Substitutions in a minibinder against a bacterial methylated-DNA--[protein]-cysteine S-methyltransferase

The surface this binder covers on bacterial methylated-DNA--[protein]-cysteine S-methyltransferase, a DNA repair protein, is made mostly of loops and one face of a helix. One loop presents a valine and two isoleucines, leucines nearby extend this hydrophobic patch, and charged side chains line its rim.

The target sequence is: MDSNKPFNQQCYDLLRQIPKGKVVTYADIAHRLGGKAYQAVGNAMANNPDVIIVPCHRVVNSNGAIGKYALGTEKKITLLQEEGVELDTDKGKVLNLDKQRHTFL

The starting minibinder, 64 residues long, is: QYVIYLGPYDASDEREVERALRMQYIRMKRTVAEMKRRGYSEKLIRRVANDYYGAYRRIRRAAA

Modelled complex:
């Protein structure tokens, strides 16, 4: 049962659904889990033990800002670019966020 | 929070240090292999591997 899994594991299972070339927001994850636990989602991203494999780099802020990342913001940008996500690197934002956004099932 | 890490270990316990070193190596190899499979650039893969190597060196220094 999903509600019996640790919160962080629930976050990571959602992250695994995000396809290469797409992003989600922290709010998307929080809302998909039925709540408003935005800070807890952020903590789950920061504590990801399997960076890249569990793609927390595909999580950005609701205004499109790329945000923090376990390996640093520069690597997050490079990972997203190599995955085909269009970015405004000068402003540190995802271009046309809704066009590149994954919707959880 | 930007640490590819280790979990807690007792740096004064040589057996725990060796386990931590093995885990970092295994994680590095697994991550690099997956990045190659996913088609990331060689330059990016090296930068990520270097982060793991830095962590490995810190473990060894703490044990010395």

The binder meets this surface with its N-terminal loop, two helices and the loop between them. Each variant is made from the best design so far, called the baseline, and compared with it. All structures and binding outcomes here come from computation, not measurement.

1. Binder V48, in the second helix, rests against target I52 and L71. Does V48->Y leave predicted binding unchanged? No, it goes down, and valine stays. The variant cannot be placed on the target with confidence, so its contacts are unknown. A tyrosine ring is probably too large for the space that valine fills between these hydrophobic side chains.

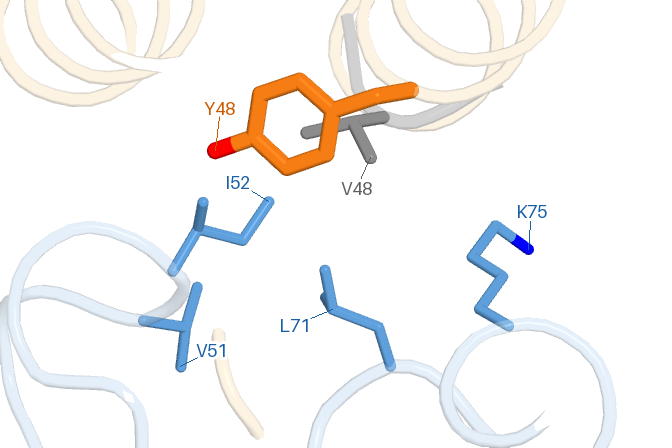
V48->Y beside target V51, I52, L71 and K75, with the old side chain gray, the new one orange and target residues blue. These views use one predicted model apiece and draw its polar contacts as dashes; the text counts only contacts that most of the models share.

2. Binder Q1, at the tip of the N-terminal loop, makes no lasting contact with the target. How would Q1->V change the predicted interaction? It likely wouldn't change it, so glutamine is retained. Valine finds no steady partner either, which may explain the indifference. Elsewhere, binder D51 gains contact with target L71, to no evident benefit.

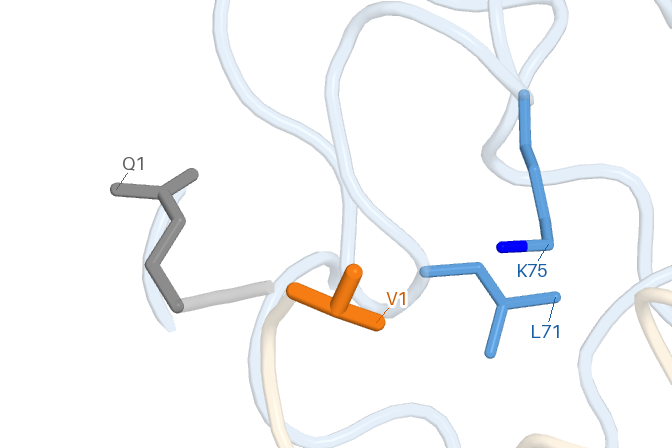
Q1->V with target L71 and K75, the old binder laid onto the new pose.

3. Binder Q1 has no steady partner, and R27, in the binder's first helix, only grazes target P49. Would you expect Q1->D/R27->W to loosen the binder's hold? Yes, the predicted hold loosens greatly, and the pair is dropped. No reliable bound arrangement emerges. A bulky tryptophan may fit the edge of the interface poorly, but the effects of the two substitutions cannot be separated.

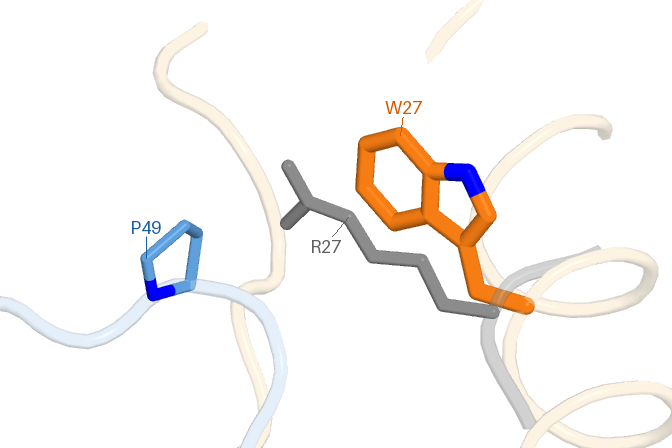
R27->W near target P49, the variant laid onto the earlier design's pose.

4. Binder R38, at the end of the first helix, hydrogen-bonds to the backbone of target I52 and I53, leans on I53 and lies close to target R58. Its own backbone bonds to target K20. Is the R38->E variant predicted to bind less or more avidly than the baseline? More avidly, and it becomes the baseline. Glutamate keeps only the backbone bond to K20. Removing a positive charge from beside R58 seems to be worth more than the contacts given up.

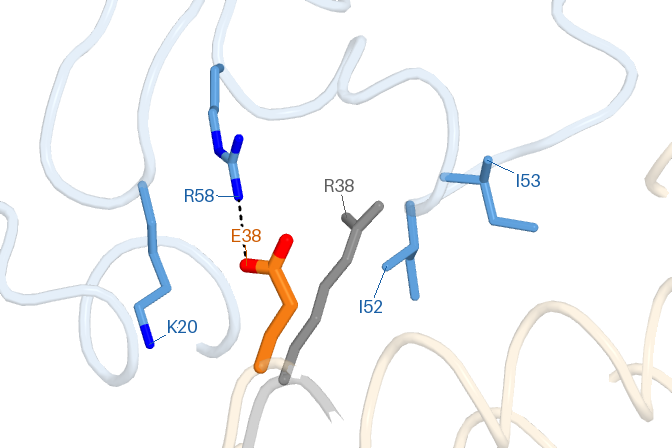
R38->E with target K20, I52, I53 and R58.

5. Binder E38 now touches the target through that backbone bond to K20. After E38->F, does the binder attach better than before? No, it is predicted to attach less well, and glutamate remains. Phenylalanine makes the same backbone bond, so the contacts do not explain the loss. A large nonpolar ring may be ill suited to the charged neighborhood of target K20 and R58.

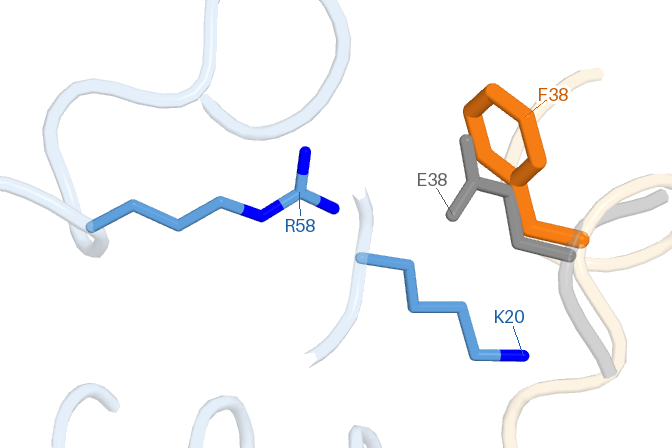
E38->F with target K20 and R58.

6. Binder V3, in the N-terminal loop, has no stable contact with the target. Does V3->H leave binding unchanged? No, computed binding goes up, and histidine is carried forward. Its backbone hydrogen-bonds to that of target A70, and binder Y2 settles against target L71 and G72. Meanwhile, binder R27 loses a hydrogen bond to the backbone of target P49, binder R30 its salt bridge to target D50, and binder V48 its contact with target I52. The gain plausibly comes from a better-seated loop, since the new bond does not involve the histidine ring.

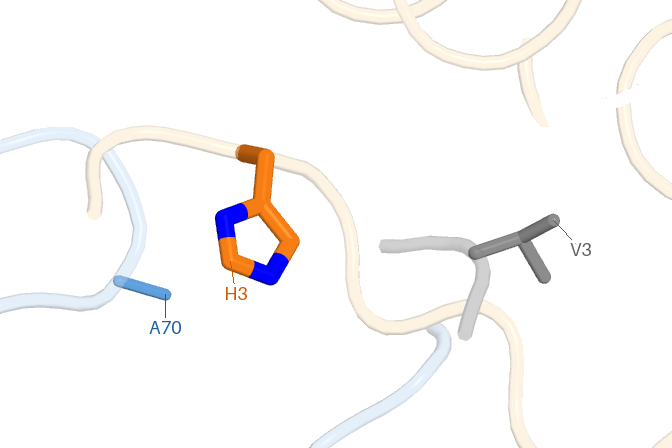
V3->H with target A70, the old binder laid onto the new pose.

7. Binder I4, next along the loop, lightly brushes target V51 and L71. How would I4->L change the interaction? The prediction is about the same, so isoleucine stays. Leucine sits more fully against both residues, binder V48 gains contact with target I52 and L71, and binder Y2 shifts from target L71 and G72 to K68. Binder H3, however, loses its backbone bond to target A70. The gains and losses appear to cancel.

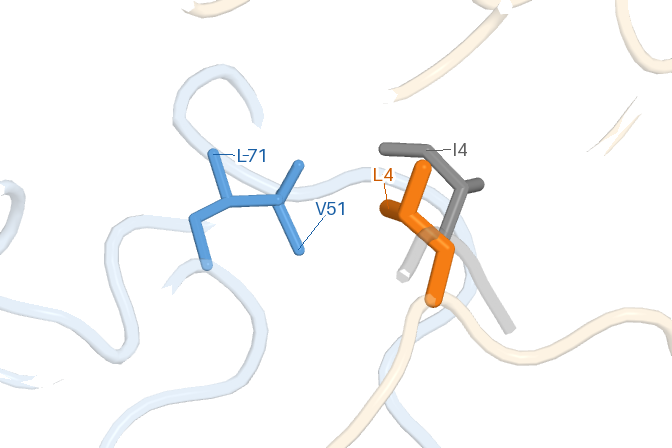
I4->L with target V51 and L71.

8. Binder Y5, in the same loop, lies against target N47. Would you expect Y5->P to loosen the hold? No, the modelled hold is essentially unchanged, and the baseline keeps tyrosine. Proline touches target N47, N48 and A70. The loop apparently accommodates its rigid ring, though the wider contact brings no clear advantage in this variant.

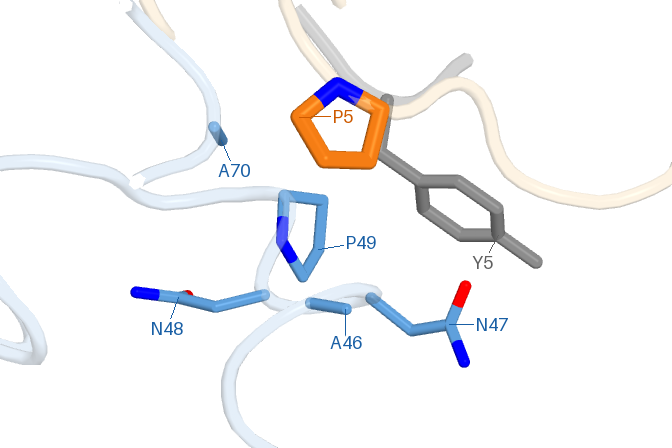
Y5->P with target A46, N47, N48, P49 and A70.

9. Binder T31, in the first helix, contacts target I52, while binder L44, in the second, nestles against target T78, L79 and E82. Is T31->I/L44->D expected to bind less or more avidly than the baseline? Far less avidly, and neither substitution is kept. The binder's placement becomes uncertain. Putting a charge where leucine was packed is a plausible cause, but this variant cannot divide the blame.

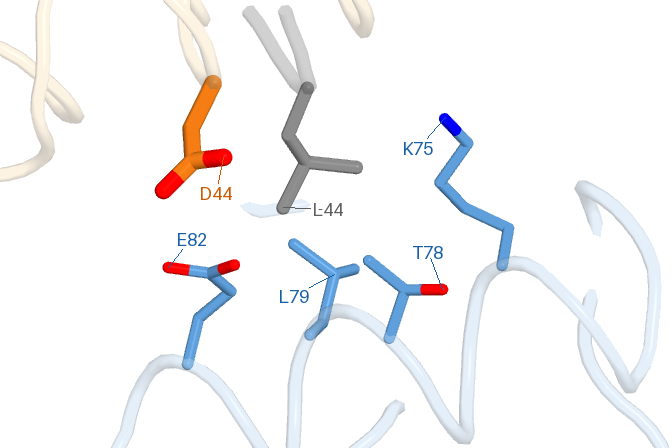
L44->D with target K75, T78, L79 and E82.

10. Binder T31 presents a small side chain to target I52. After T31->Y, does the binder attach better than before? No, predicted attachment is much poorer, and threonine stays. There is no trustworthy pose from which to read new contacts. The first helix probably runs too close to the target loop here to accept an aromatic ring without shifting.

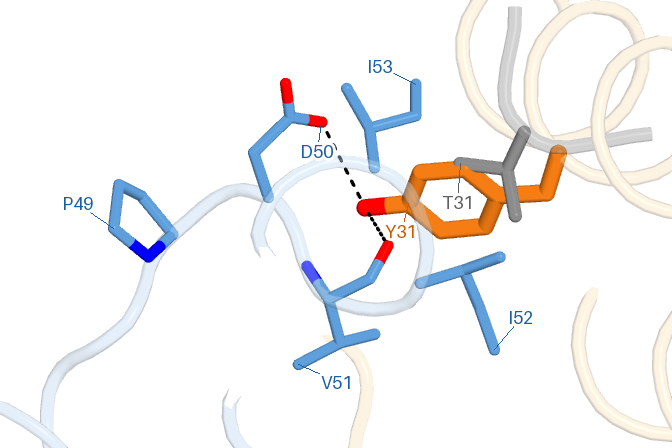
T31->Y with target P49, D50, V51, I52 and I53.

11. Binder I4 makes only glancing contact with target V51 and L71. Does I4->E leave binding unchanged? No, predicted binding falls sharply, and the substitution is discarded. Glutamate still skims both residues, but its neighbors let go: binder Y2 leaves target G72, binder H3 loses its backbone bond to target A70, and binder Y5 leaves target N47. A charge facing this hydrophobic spot likely unseats much of the loop.

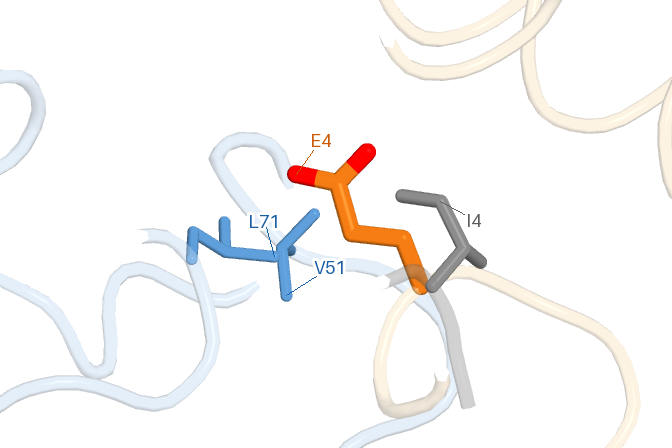
I4->E with target V51 and L71.

12. Binder R47, in the second helix, sits close to target K75, which is also positively charged. How would R47->A change the interaction? It is predicted to strengthen it, and alanine joins the baseline. The new side chain hardly reaches K75. Binder R30 regains its salt bridge with target D50 and binder L44 meets K75, while binder E38 stops packing against target K20 and binder Y40 loses a hydrogen bond to target R58. As at position 38, relief of charge repulsion is the likely reason for the gain.

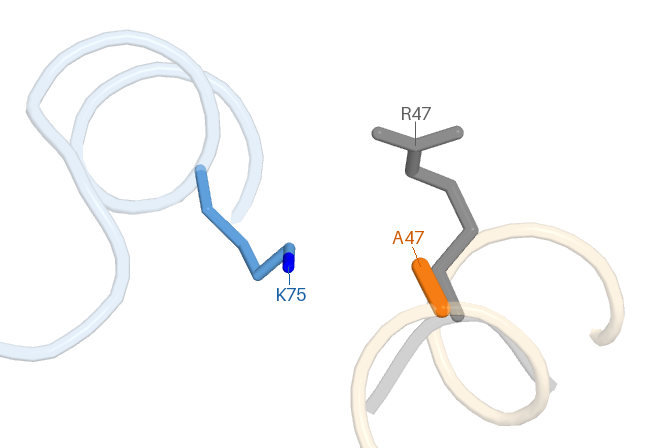
R47->A with target K75.

13. Binder Y5 now rests on target N47 and P49, while binder E14, in the first helix, has no regular target contact. Would you expect Y5->P/E14->P to loosen the hold? No, the computed hold tightens, and both prolines are carried forward. P5 contacts target N47, N48 and A70, P14 finds no steady partner, and binder L44 parts from target K75. Y5->P alone makes little difference on an earlier baseline, so P14, the pairing or the changed background may matter, perhaps by stiffening the binder. The contacts do not settle which.

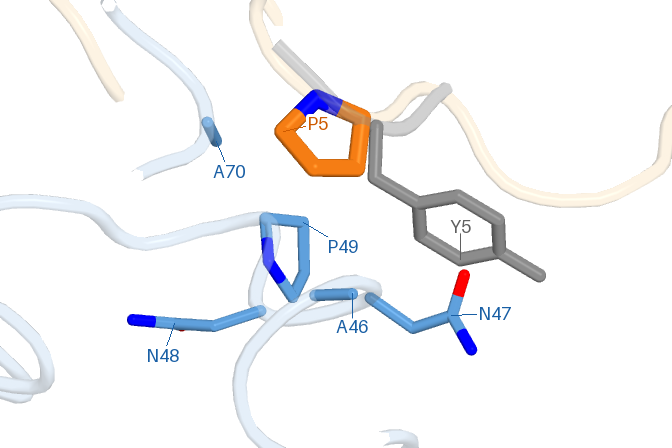
Y5->P with target A46, N47, N48, P49 and A70.

14. Binder T31 still lies against target I52. On this newer baseline, is the T31->Y variant predicted to bind less or more avidly? Far less avidly once again, so threonine remains. This time the tyrosine can be placed: it hydrogen-bonds to target D50 and presses against D50 and I53, but the I52 contact is gone. The new contacts seem a poor exchange for the close fit of a small residue.

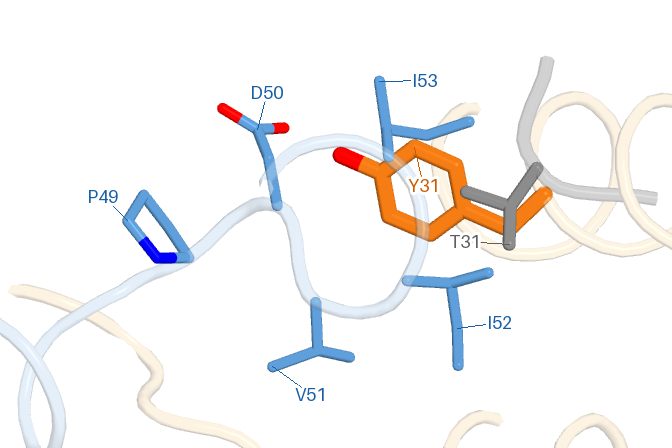
T31->Y with target P49, D50, V51, I52 and I53.

15. Binder E38 continues to bond to target K20 through its backbone. After E38->A, does the binder attach better than before? No, it is predicted to attach about as before, and glutamate is retained. Alanine preserves the backbone bond. This suggests that the benefit of R38->E comes mainly from removing arginine, and that a negative charge here adds little.

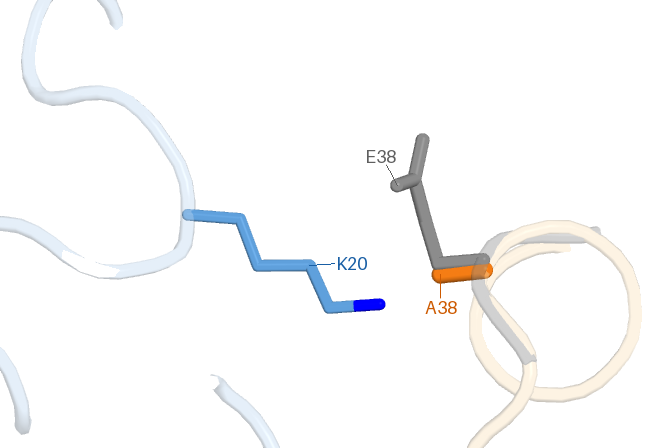
E38->A with target K20.

16. In the first helix, binder R27 now lies along target P49 and forms a salt bridge with target D50, while binder M35 contacts target I52. Does R27->N/M35->L leave binding unchanged? No, modelled binding drops steeply, and the pair is set aside. Asparagine scarcely reaches P49 and D50, though leucine still meets I52. Binder R30 and Y52 lose target I53 and V51 respectively, and binder Y40 gains contact with target K20 and E82. The missing salt bridge may be responsible, as may leucine's branched shape, but neither substitution is tested alone.

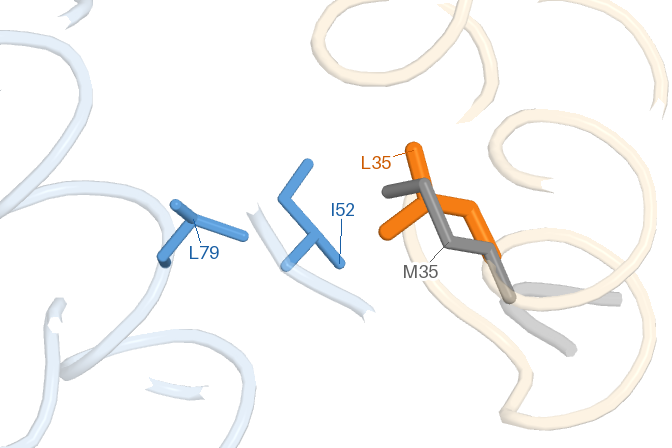
M35->L with target I52 and L79.

17. Binder L44 sits against T78, L79 and E82 on the target helix. How would L44->D by itself change the interaction? It is predicted to weaken it severely, and leucine stays. No dependable bound pose is found. Aspartate probably gives up hydrophobic packing while bringing a negative charge close to target E82. This substitution could account for the loss in variant 9, leaving the effect of T31->I unknown.

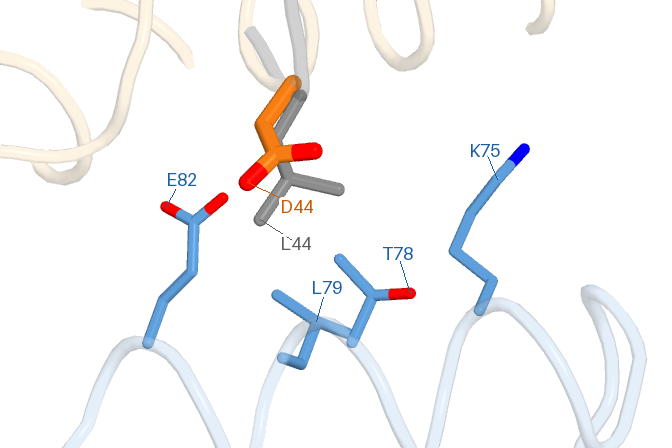
L44->D with target K75, T78, L79 and E82, the variant laid onto the earlier design's pose.

The best design overall is variant 13, which carries V3->H/Y5->P/E14->P/R38->E/R47->A. It is predicted to bind far better than the starting design, and its interface is modelled with confidence.

Its sequence is: QYHIPLGPYDASDPREVERALRMQYIRMKRTVAEMKREGYSEKLIRAVANDYYGAYRRIRRAAA

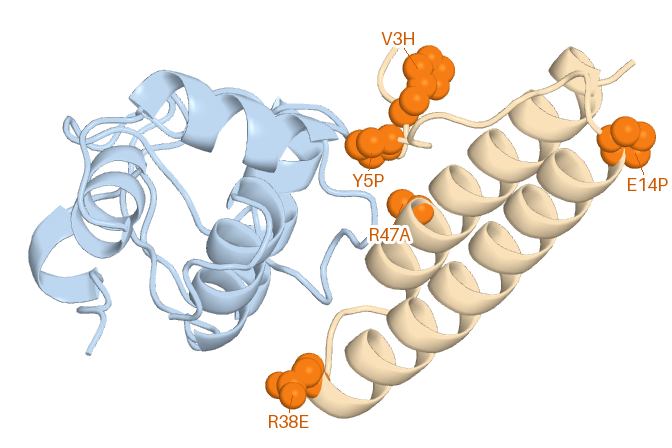
The whole final complex, with the target pale blue, the binder pale orange and the side chains that differ from the start as orange spheres.

What, then, does this target want from a binder? The predictions favor a closely fitted, largely hydrophobic center, with binder T31, M35 and V48 around target I52, and binder L44 against target T78, L79 and E82. Positions 31 and 48 do better with compact side chains than with tyrosine, and position 44 far better with leucine than with aspartate. In the N-terminal loop, they favor isoleucine or leucine at position 4, facing target V51, and histidine at position 3, whose backbone pairs with target A70. Position 5 accepts tyrosine or proline.

Polar contacts surround this center in the best design. Binder R27 and D51 form salt bridges with target D50 and K75 respectively, binder Y40 hydrogen-bonds to target R58 and E83, and binder S41 to target E82. None of these positions is varied alone, although both variants that replace R27 fare far worse. Finally, the predictions favor keeping positive charge away from target R58 and K75, with glutamate or alanine at binder position 38 and alanine at 47, and avoiding aromatic bulk at binder positions 31, 38 and 48 and acidic side chains at 4 and 44.